The target was a bifunctional inhibitor/plant lipid transfer protein/seed storage helical domain-containing protein from Saliceae.

Target sequence: MARIVGFLILAISAQAMAKFDVDPHQCQVIFDNFPYCMDFLIGSNDWPSSQCCQRVYDFNALAEHGMGPRAICECIEIIIRTIPMKLRADRISDLPVRCNTHLSFPISEYMDCSSIN

Starting nanobody, numbered sequentially along the chain: QVQLVESGGGSVQAGGSLRLSCVASGDTSNIYLMGWFRQAPGKEREGVAALLPKKGKTYYADSVKGRFTVSLDNAKNTVYLQMNSLKPEDTALYYCAALVIDPDASSEDFLNDYWGQGTQVTVSA

Predicted structure:
Amino acid sequence: MARIVGFLILAISAQAMAKFDVDPHQCQVIFDNFPYCMDFLIGSNDWPSSQCCQRVYDFNALAEHGMGPRAICECIEIIIRTIPMKLRADRISDLPVRCNTHLSFPISEYMDCSSIN
Amino acid sequence: QVQLVESGGGSVQAGGSLRLSCVASGDTSNIYLMGWFRQAPGKEREGVAALLPKKGKTYYADSVKGRFTVSLDNAKNTVYLQMNSLKPEDTALYYCAALVIDPDASSEDFLNDYWGQGTQVTVSA
């Protein structure tokens, strides 16, 4: 799915915030820390950095014991929509393997968190 | 409110270089991302390069990796796009954009984008 930037970014951002139940202030930790994994996820680096892997561990804990899976999904959807670079599906699949962990939170190229309870 | 003004566009021959500038003014303290986008005639606008000012992270579209460099001068609130080894396919209207995330704002004002009016880059064969 192609995304048009500019007026569509503003419209998408407004729709994204109206769509979400999460208090956007809870997303601050995601907005500050998700970018550590962006180089790997967009294909700029072949391996996730140690900082990226630590953030995966932290996000797992937030999904399991803090914000819950829907809230963290919504924060990730917001940040993915704001960055103009596309995530690679193969890198998303590789992330937990290369960090020797699992994912307790949803992530995909095109997220829709509305189905998560 | 953030205002963005681009400059540095022009015409060059293939293989040449240009440097675009984008000056941000207004309430610039909460800029989360600054980026360059381009739109060629008959095509959709696409992301070219982006920078997260607070983390210093940069990202590039595959088509420009190794040729374009985005950088920031915090003292001047100016983002640059250095474009080297230009190709005719780089011909487009180039836009600067800023995404502001204001953690103290209400939910409807939490995230806003701002755009410049664009600067034309034309690369002849």
């Amino acid at each position: 799915m192609a995304r048009i930037v500019g007026f569509l970014i503003l419209a998408i951002s407004a729709q994204a915030m109206a769509k979400f139940d999460v208090d956007p202030h809870q997303c601050q930790v995601i907005f500050d820390n998700f970018p550590y994994c962006m180089d790997f996820l967009i294909g700029s680096n072949d391996w996730p950095s140690s900082q990226c892997c630590q953030r995966v561990y932290d996000f797992n804990a937030l999904a399991e014991h803090g914000m819950g899976p829907r809230a963290i999904c919504e924060c990730i959807e917001i940040i993915i929509r704001t960055i103009p670079m596309k995530l690679r599906a193969d890198r998303i699949s590789d992330l937990p393997v290369r960090c020797n962990t699992h994912l307790s939170f949803p992530i995909s190229e095109y997220m829709d968190c509305s189905s998560i309870n | 409110q953030v205002q963005l003004v681009e400059s540095g566009g022009g015409s060059v021959q293939a293989g040449g270089s240009l440097r675009l500038s984008c000056v941000a003014s207004g309430d610039t303290s909460n800029i989360y991302l600054m980026g360059w986008f381009r739109q060629a005639p008959g095509k959709e606008r696409e992301g070219v390069a982006a920078l997260l000012p607070k983390k210093g992270k940069t990202y590039y579209a595959d088509s420009v990796k190794g040729r374009f460099t985005v950088s920031l001068d915090n003292a001047k609130n100016t983002v640059y796009l250095q474009m080297n080894s230009l190709k005719p396919e780089d011909t487009a209207l180039y836009y600067c954009a800023a995404l502001v995330i204001d953690p103290d704002a209400s939910s409807e004002d939490f995230l806003n984008d701002y755009w410049g009016q664009g600067t034309q880059v034309t690369v002849s064969a």

All structures and binding changes described here were computed, and none was measured.

## Variant 1: Ile101Arg and Asn112Ser

Together, the CDR3 replacements Ile101Arg and Asn112Ser were predicted to weaken binding greatly against the starting baseline. Ile101 had rested on target Phe31, while Asn112 had no regular partner. No reliable pose emerged, but putting a charge against that aromatic ring was the likelier problem.

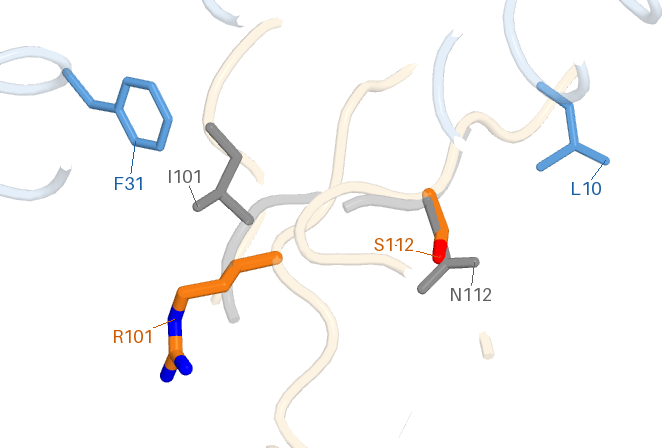
Ile101Arg and Asn112Ser overlaid on the baseline pose, with old side chains gray, new ones orange, and target Leu10 and Phe31 blue. Throughout, dashed lines are the polar contacts of just the one model drawn; the text counts only contacts that most of the models share.

## Variant 2: Tyr59Ser and Ser107Ala

Tyr59Ser in CDR2 with Ser107Ala in CDR3 scored far below the baseline. Tyr59 had hydrogen-bonded to the target's Pro35 backbone and lain against its Met38 and Ile42, while Ser107 had touched target Pro24. The variant could not be placed confidently; serine was probably too small to do tyrosine's work.

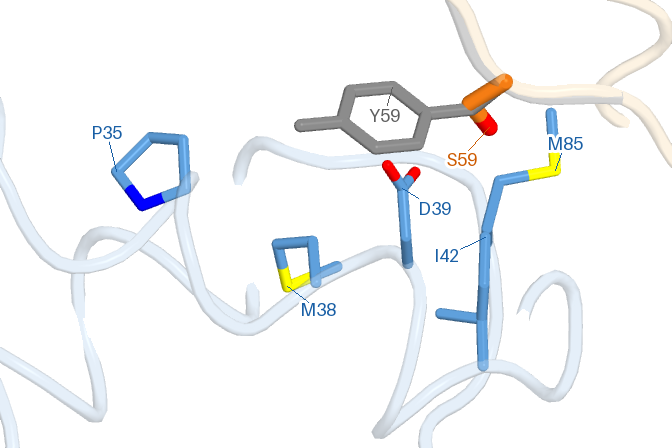
Tyr59Ser overlaid on the baseline pose near target Pro35, Met38 and Ile42.

## Variant 3: Ala105Ser

Ala105Ser in CDR3 gave a poorer predicted binder. Alanine's backbone had hydrogen-bonded to target His25, whereas serine kept no lasting contact. The new side chain may have changed how the loop sat, and neighboring gains on target His25 and Met17 did not compensate.

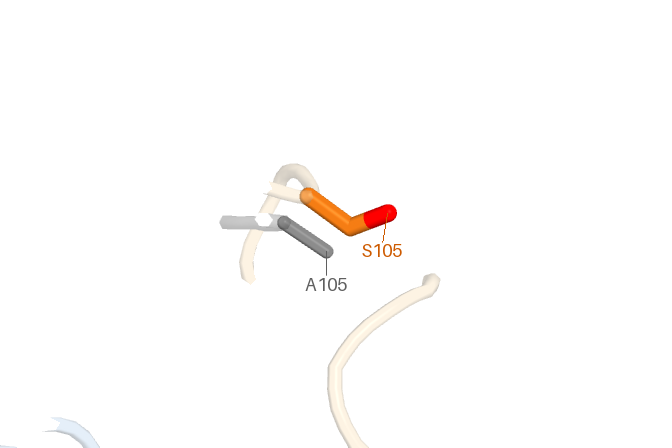
Ala105Ser, with no target residue near enough to show.

## Variant 4: Leu99Gly and Ser107Leu

With Leu99Gly and Ser107Leu in CDR3, the nanobody was expected to be a much weaker binder. The original residues had met target Thr82 and Pro24, respectively. Glycine may have removed packing, or leucine crowded the loop, but there was no dependable pose to inspect.

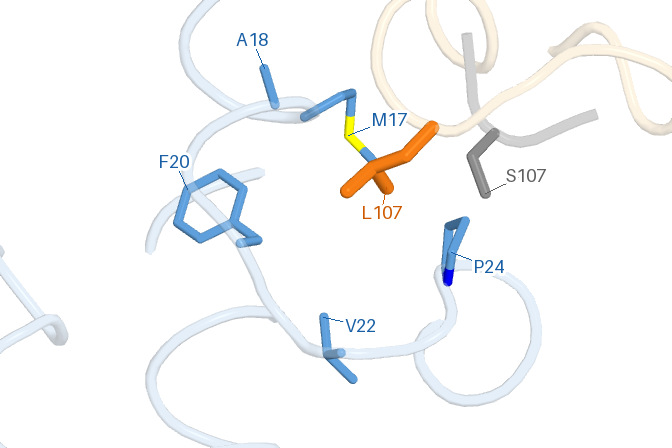
Ser107Leu overlaid on the baseline pose near target Phe20, Val22 and Pro24.

## Variant 5: Phe110Asn and Leu111Met

The CDR3 pair Phe110Asn and Leu111Met scored below the baseline. Phe110 had nestled against target Pro24 and Phe31, and Leu111 against target Ser13. The new pose was uncertain, though a small polar amide would plausibly cover those two rings less well than phenylalanine.

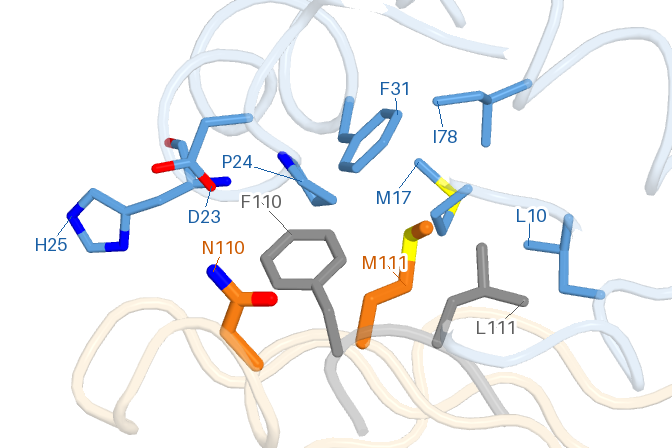
Phe110Asn and Leu111Met with target Met17, Pro24, Phe31 and Ile78.

## Variant 6: Lys55Asn

Lys55Asn in CDR2 was predicted to weaken binding. Lysine had lain along target Asp32 and hydrogen-bonded to its backbone, but the shorter asparagine only grazed it. Binder Lys54 picked up a salt bridge to Asp32, while binder Ser107 lost target Pro24. Lysine's reach seemed to matter beyond simply supplying a nearby charge.

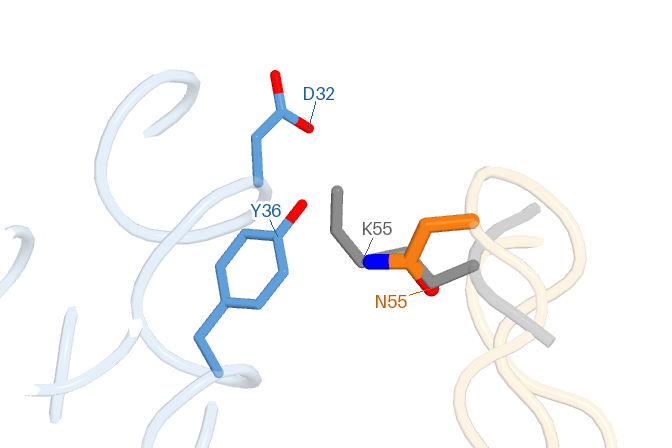
Lys55Asn beside target Asp32 and Tyr36.

## Variant 7: Ser107Arg and Asp113Leu

Ser107Arg and Asp113Leu in CDR3 left predicted binding about unchanged and were not kept. Arginine preserved the contact with target Pro24, suggesting room for a long side chain. As the pose moved, position 113 lost target Leu10, and binder Leu111 reached target Met17.

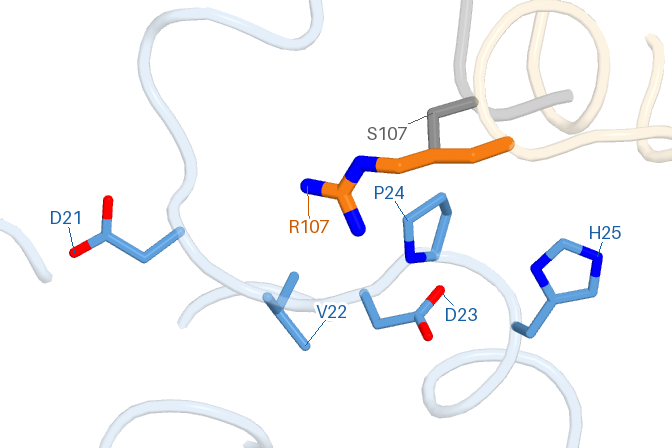
Ser107Arg beside the target stretch from Asp21 to His25.

## Variant 8: Tyr59Gln

Tyr59Gln alone made a far poorer predicted binder, with no trustworthy pose. Glutamine can hydrogen-bond, but it lacks the broad ring that had covered target Met38 and Ile42 while presenting a hydroxyl toward Pro35. This isolated the CDR2 tyrosine as important.

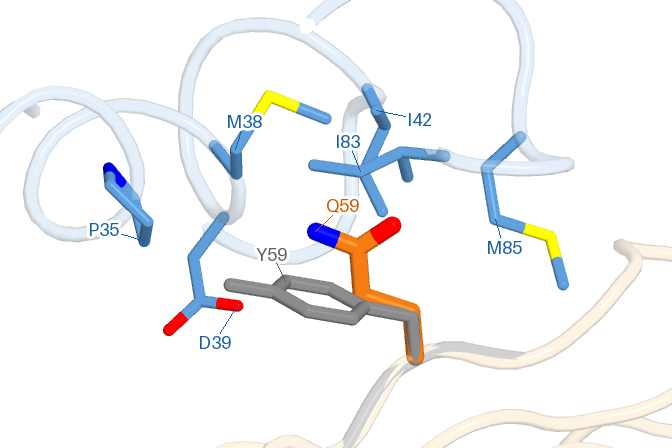
Tyr59Gln overlaid on the baseline pose near target Pro35, Met38 and Ile42.

## Variant 9: Ser107Pro

Ser107Pro scored below the baseline. Its contact with target Pro24 disappeared, the nanobody shifted, and binder Asp113 lost target Leu10. Since arginine had been tolerated in a pair, proline's backbone constraint on CDR3 was a likelier cause than size.

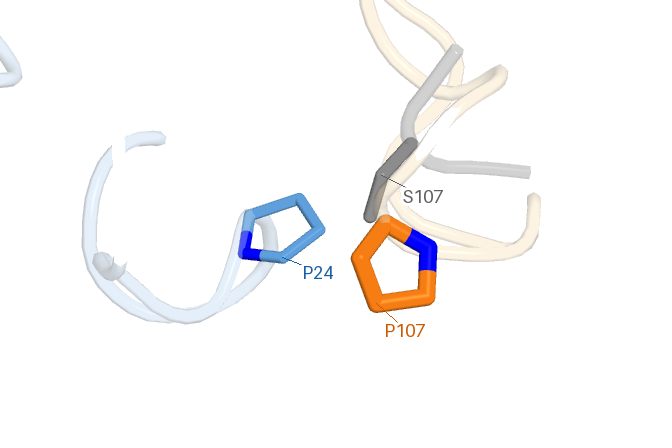
Ser107Pro with target Pro24.

## Variant 10: Tyr32Phe

In CDR1, Tyr32Phe was predicted to weaken binding sharply. Tyrosine had sat against target Phe31 and Ile79 and hydrogen-bonded to the Phe31 backbone. Removing only its hydroxyl left no convincing pose, suggesting that this bond helped anchor the ring.

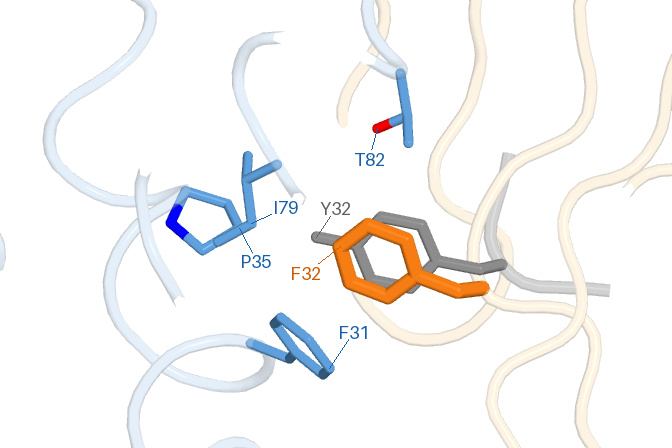
Tyr32Phe among target Phe31, Pro35, Ile79 and Thr82.

## Variant 11: Leu99Gln and Asp113Val

The variant carrying Leu99Gln and Asp113Val in CDR3 was expected to be a weaker binder. Glutamine still met target Thr82, while valine gave up target Leu10 and only brushed Gln15. The altered pose added hydrogen bonds to target Ser44 and His25 but separated binder Ser107 from target Pro24. These mixed changes offered no clear explanation.

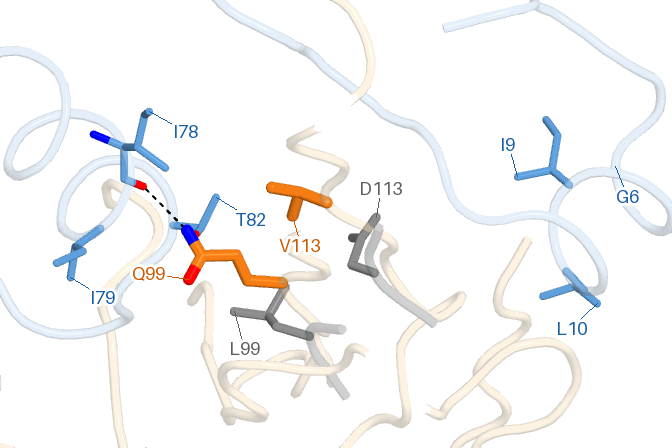
Leu99Gln and Asp113Val with target Leu10, Ile78, Ile79 and Thr82.

## Variant 12: Lys57Arg and Asp104Ser

Lys57Arg in CDR2 with Asp104Ser in CDR3 scored about level with the baseline, which stayed in place. Arginine retained the salt bridge to target Asp39 and added contact with its Pro35 and Tyr36. Serine lost only a marginal touch on target His25. The extra contacts brought no evident net benefit.

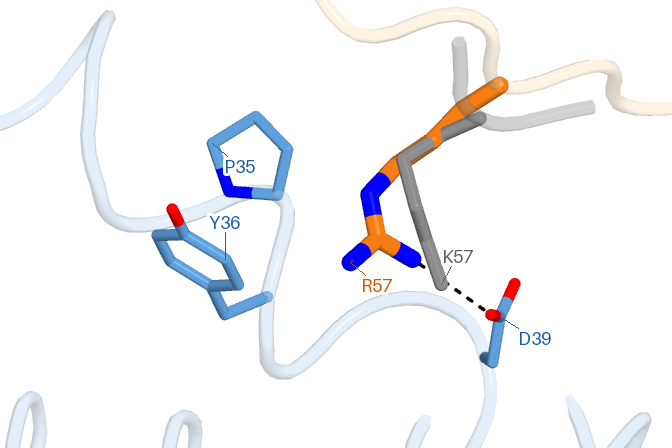
Lys57Arg with target Pro35, Tyr36 and Asp39.

## Variant 13: Leu52Ile and Tyr59His

Combining Leu52Ile and Tyr59His in CDR2 produced a much poorer predicted binder. Both original residues had engaged target Pro35, and the variant's placement was unresolved. Histidine's smaller, more polar ring probably could not stand in for tyrosine, although isoleucine's different branching may also have contributed.

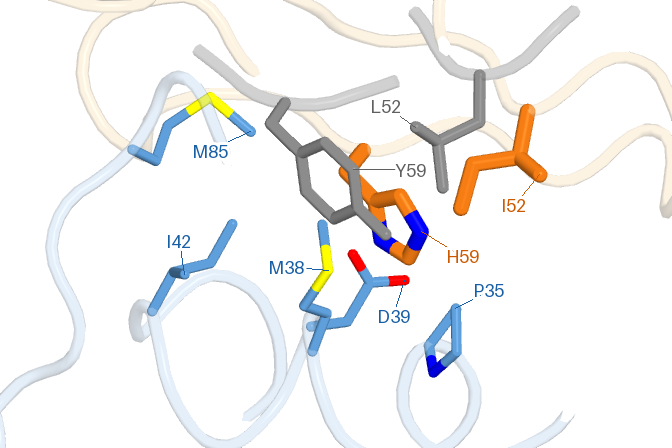
Leu52Ile and Tyr59His with target Pro35, Met38 and Ile42.

## Variant 14: Pro103Leu

Pro103Leu in CDR3 was predicted to strengthen binding and became the new baseline. Leucine kept the backbone hydrogen bond to target His25 and added packing against its Pro24 and Gln28. Elsewhere, binder Tyr59 reached target Met85, and binder Phe110 and Leu111 reached target Met17. A larger nonpolar side chain on a freer backbone plausibly let the loop fit more closely.

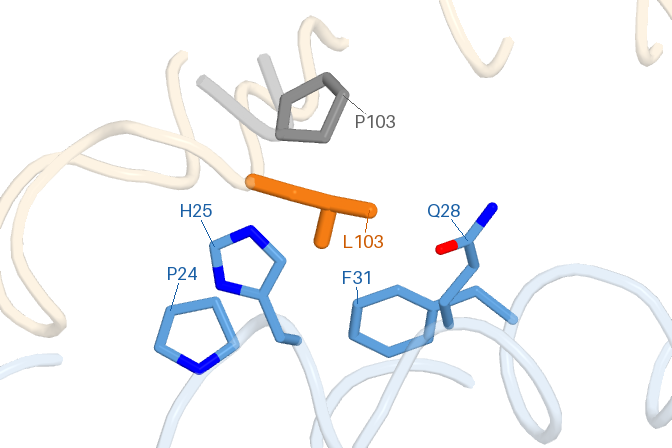
Pro103Leu with target Pro24, His25, Gln28 and Phe31.

## Variant 15: Leu99Asp and Asp113Gly

Leu99Asp with Asp113Gly in CDR3 scored far below the new baseline. Asp99 still touched target Thr82 and added Phe7, while position 113 only skimmed the target's N-terminal segment before and after. Lost contacts did not explain the drop. Partly burying a charge, or loosening the loop with glycine, might have been costly.

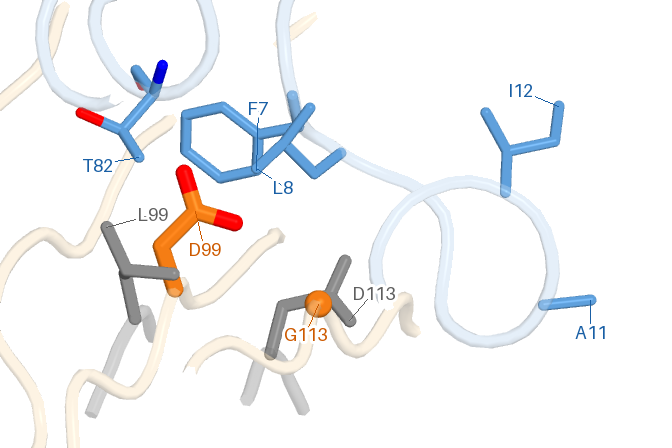
Leu99Asp and Asp113Gly with target Phe7, Leu8 and Thr82.

## Variant 16: Leu103Ile and Leu111Thr

Leu103Ile and Leu111Thr in CDR3 yielded a better predicted binder, and both were kept. Ile103 pressed against target Pro24 and His25, giving up the Gln28 contact and the backbone hydrogen bond. Thr111 left target Met17 to lie against Ile78 and hydrogen-bond to Arg81, a mixed site suited to its methyl and hydroxyl.

The pose adjusted so that binder Leu99 and Phe110 also met target Ile78, and binder Asp113 hydrogen-bonded to target Thr82. Closer engagement of this helix may explain the gain, though neither replacement was tested alone.

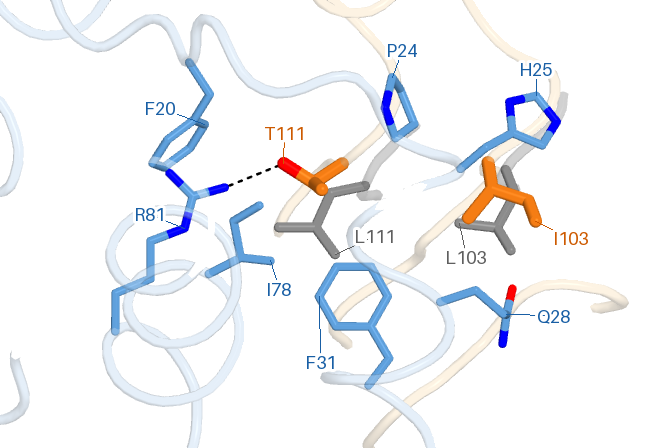
Leu103Ile and Leu111Thr with target Pro24, His25, Ile78 and Arg81.

## What the predictions favored

Variant 16 was the best design overall. It differed from the start by Pro103Ile and Leu111Thr and scored far above it, with moderate confidence in the modelled interface.

Final sequence: QVQLVESGGGSVQAGGSLRLSCVASGDTSNIYLMGWFRQAPGKEREGVAALLPKKGKTYYADSVKGRFTVSLDNAKNTVYLQMNSLKPEDTALYYCAALVIDIDASSEDFTNDYWGQGTQVTVSA

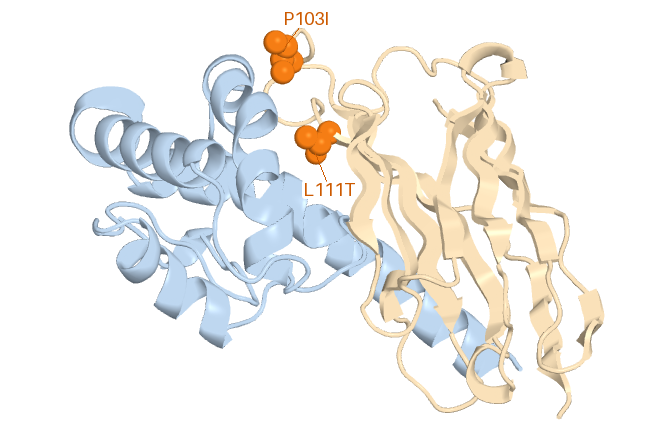
The whole final complex, with the target pale blue, the binder pale orange and side chains changed from the start as orange spheres.

The predictions favored a binder that covered the target's nonpolar patches while hydrogen-bonding to the backbone beside them. That meant tyrosine at binder positions 32 and 59, facing target Phe31 and Pro35, and a long lysine at 55 to reach target Asp32. Hydrophobic Leu99, Ile101 and Phe110 also appeared worth keeping, though that evidence came only from paired replacements.

The room for improvement lay in CDR3, with a branched nonpolar residue at 103 against target Pro24 and His25, accompanied by threonine at 111 facing target Ile78 and Arg81. The predictions disfavored removing Tyr32's hydroxyl, shrinking Tyr59, and placing serine at 105 or proline at 107, along with variants that put polar or charged side chains at 99, 101 or 110.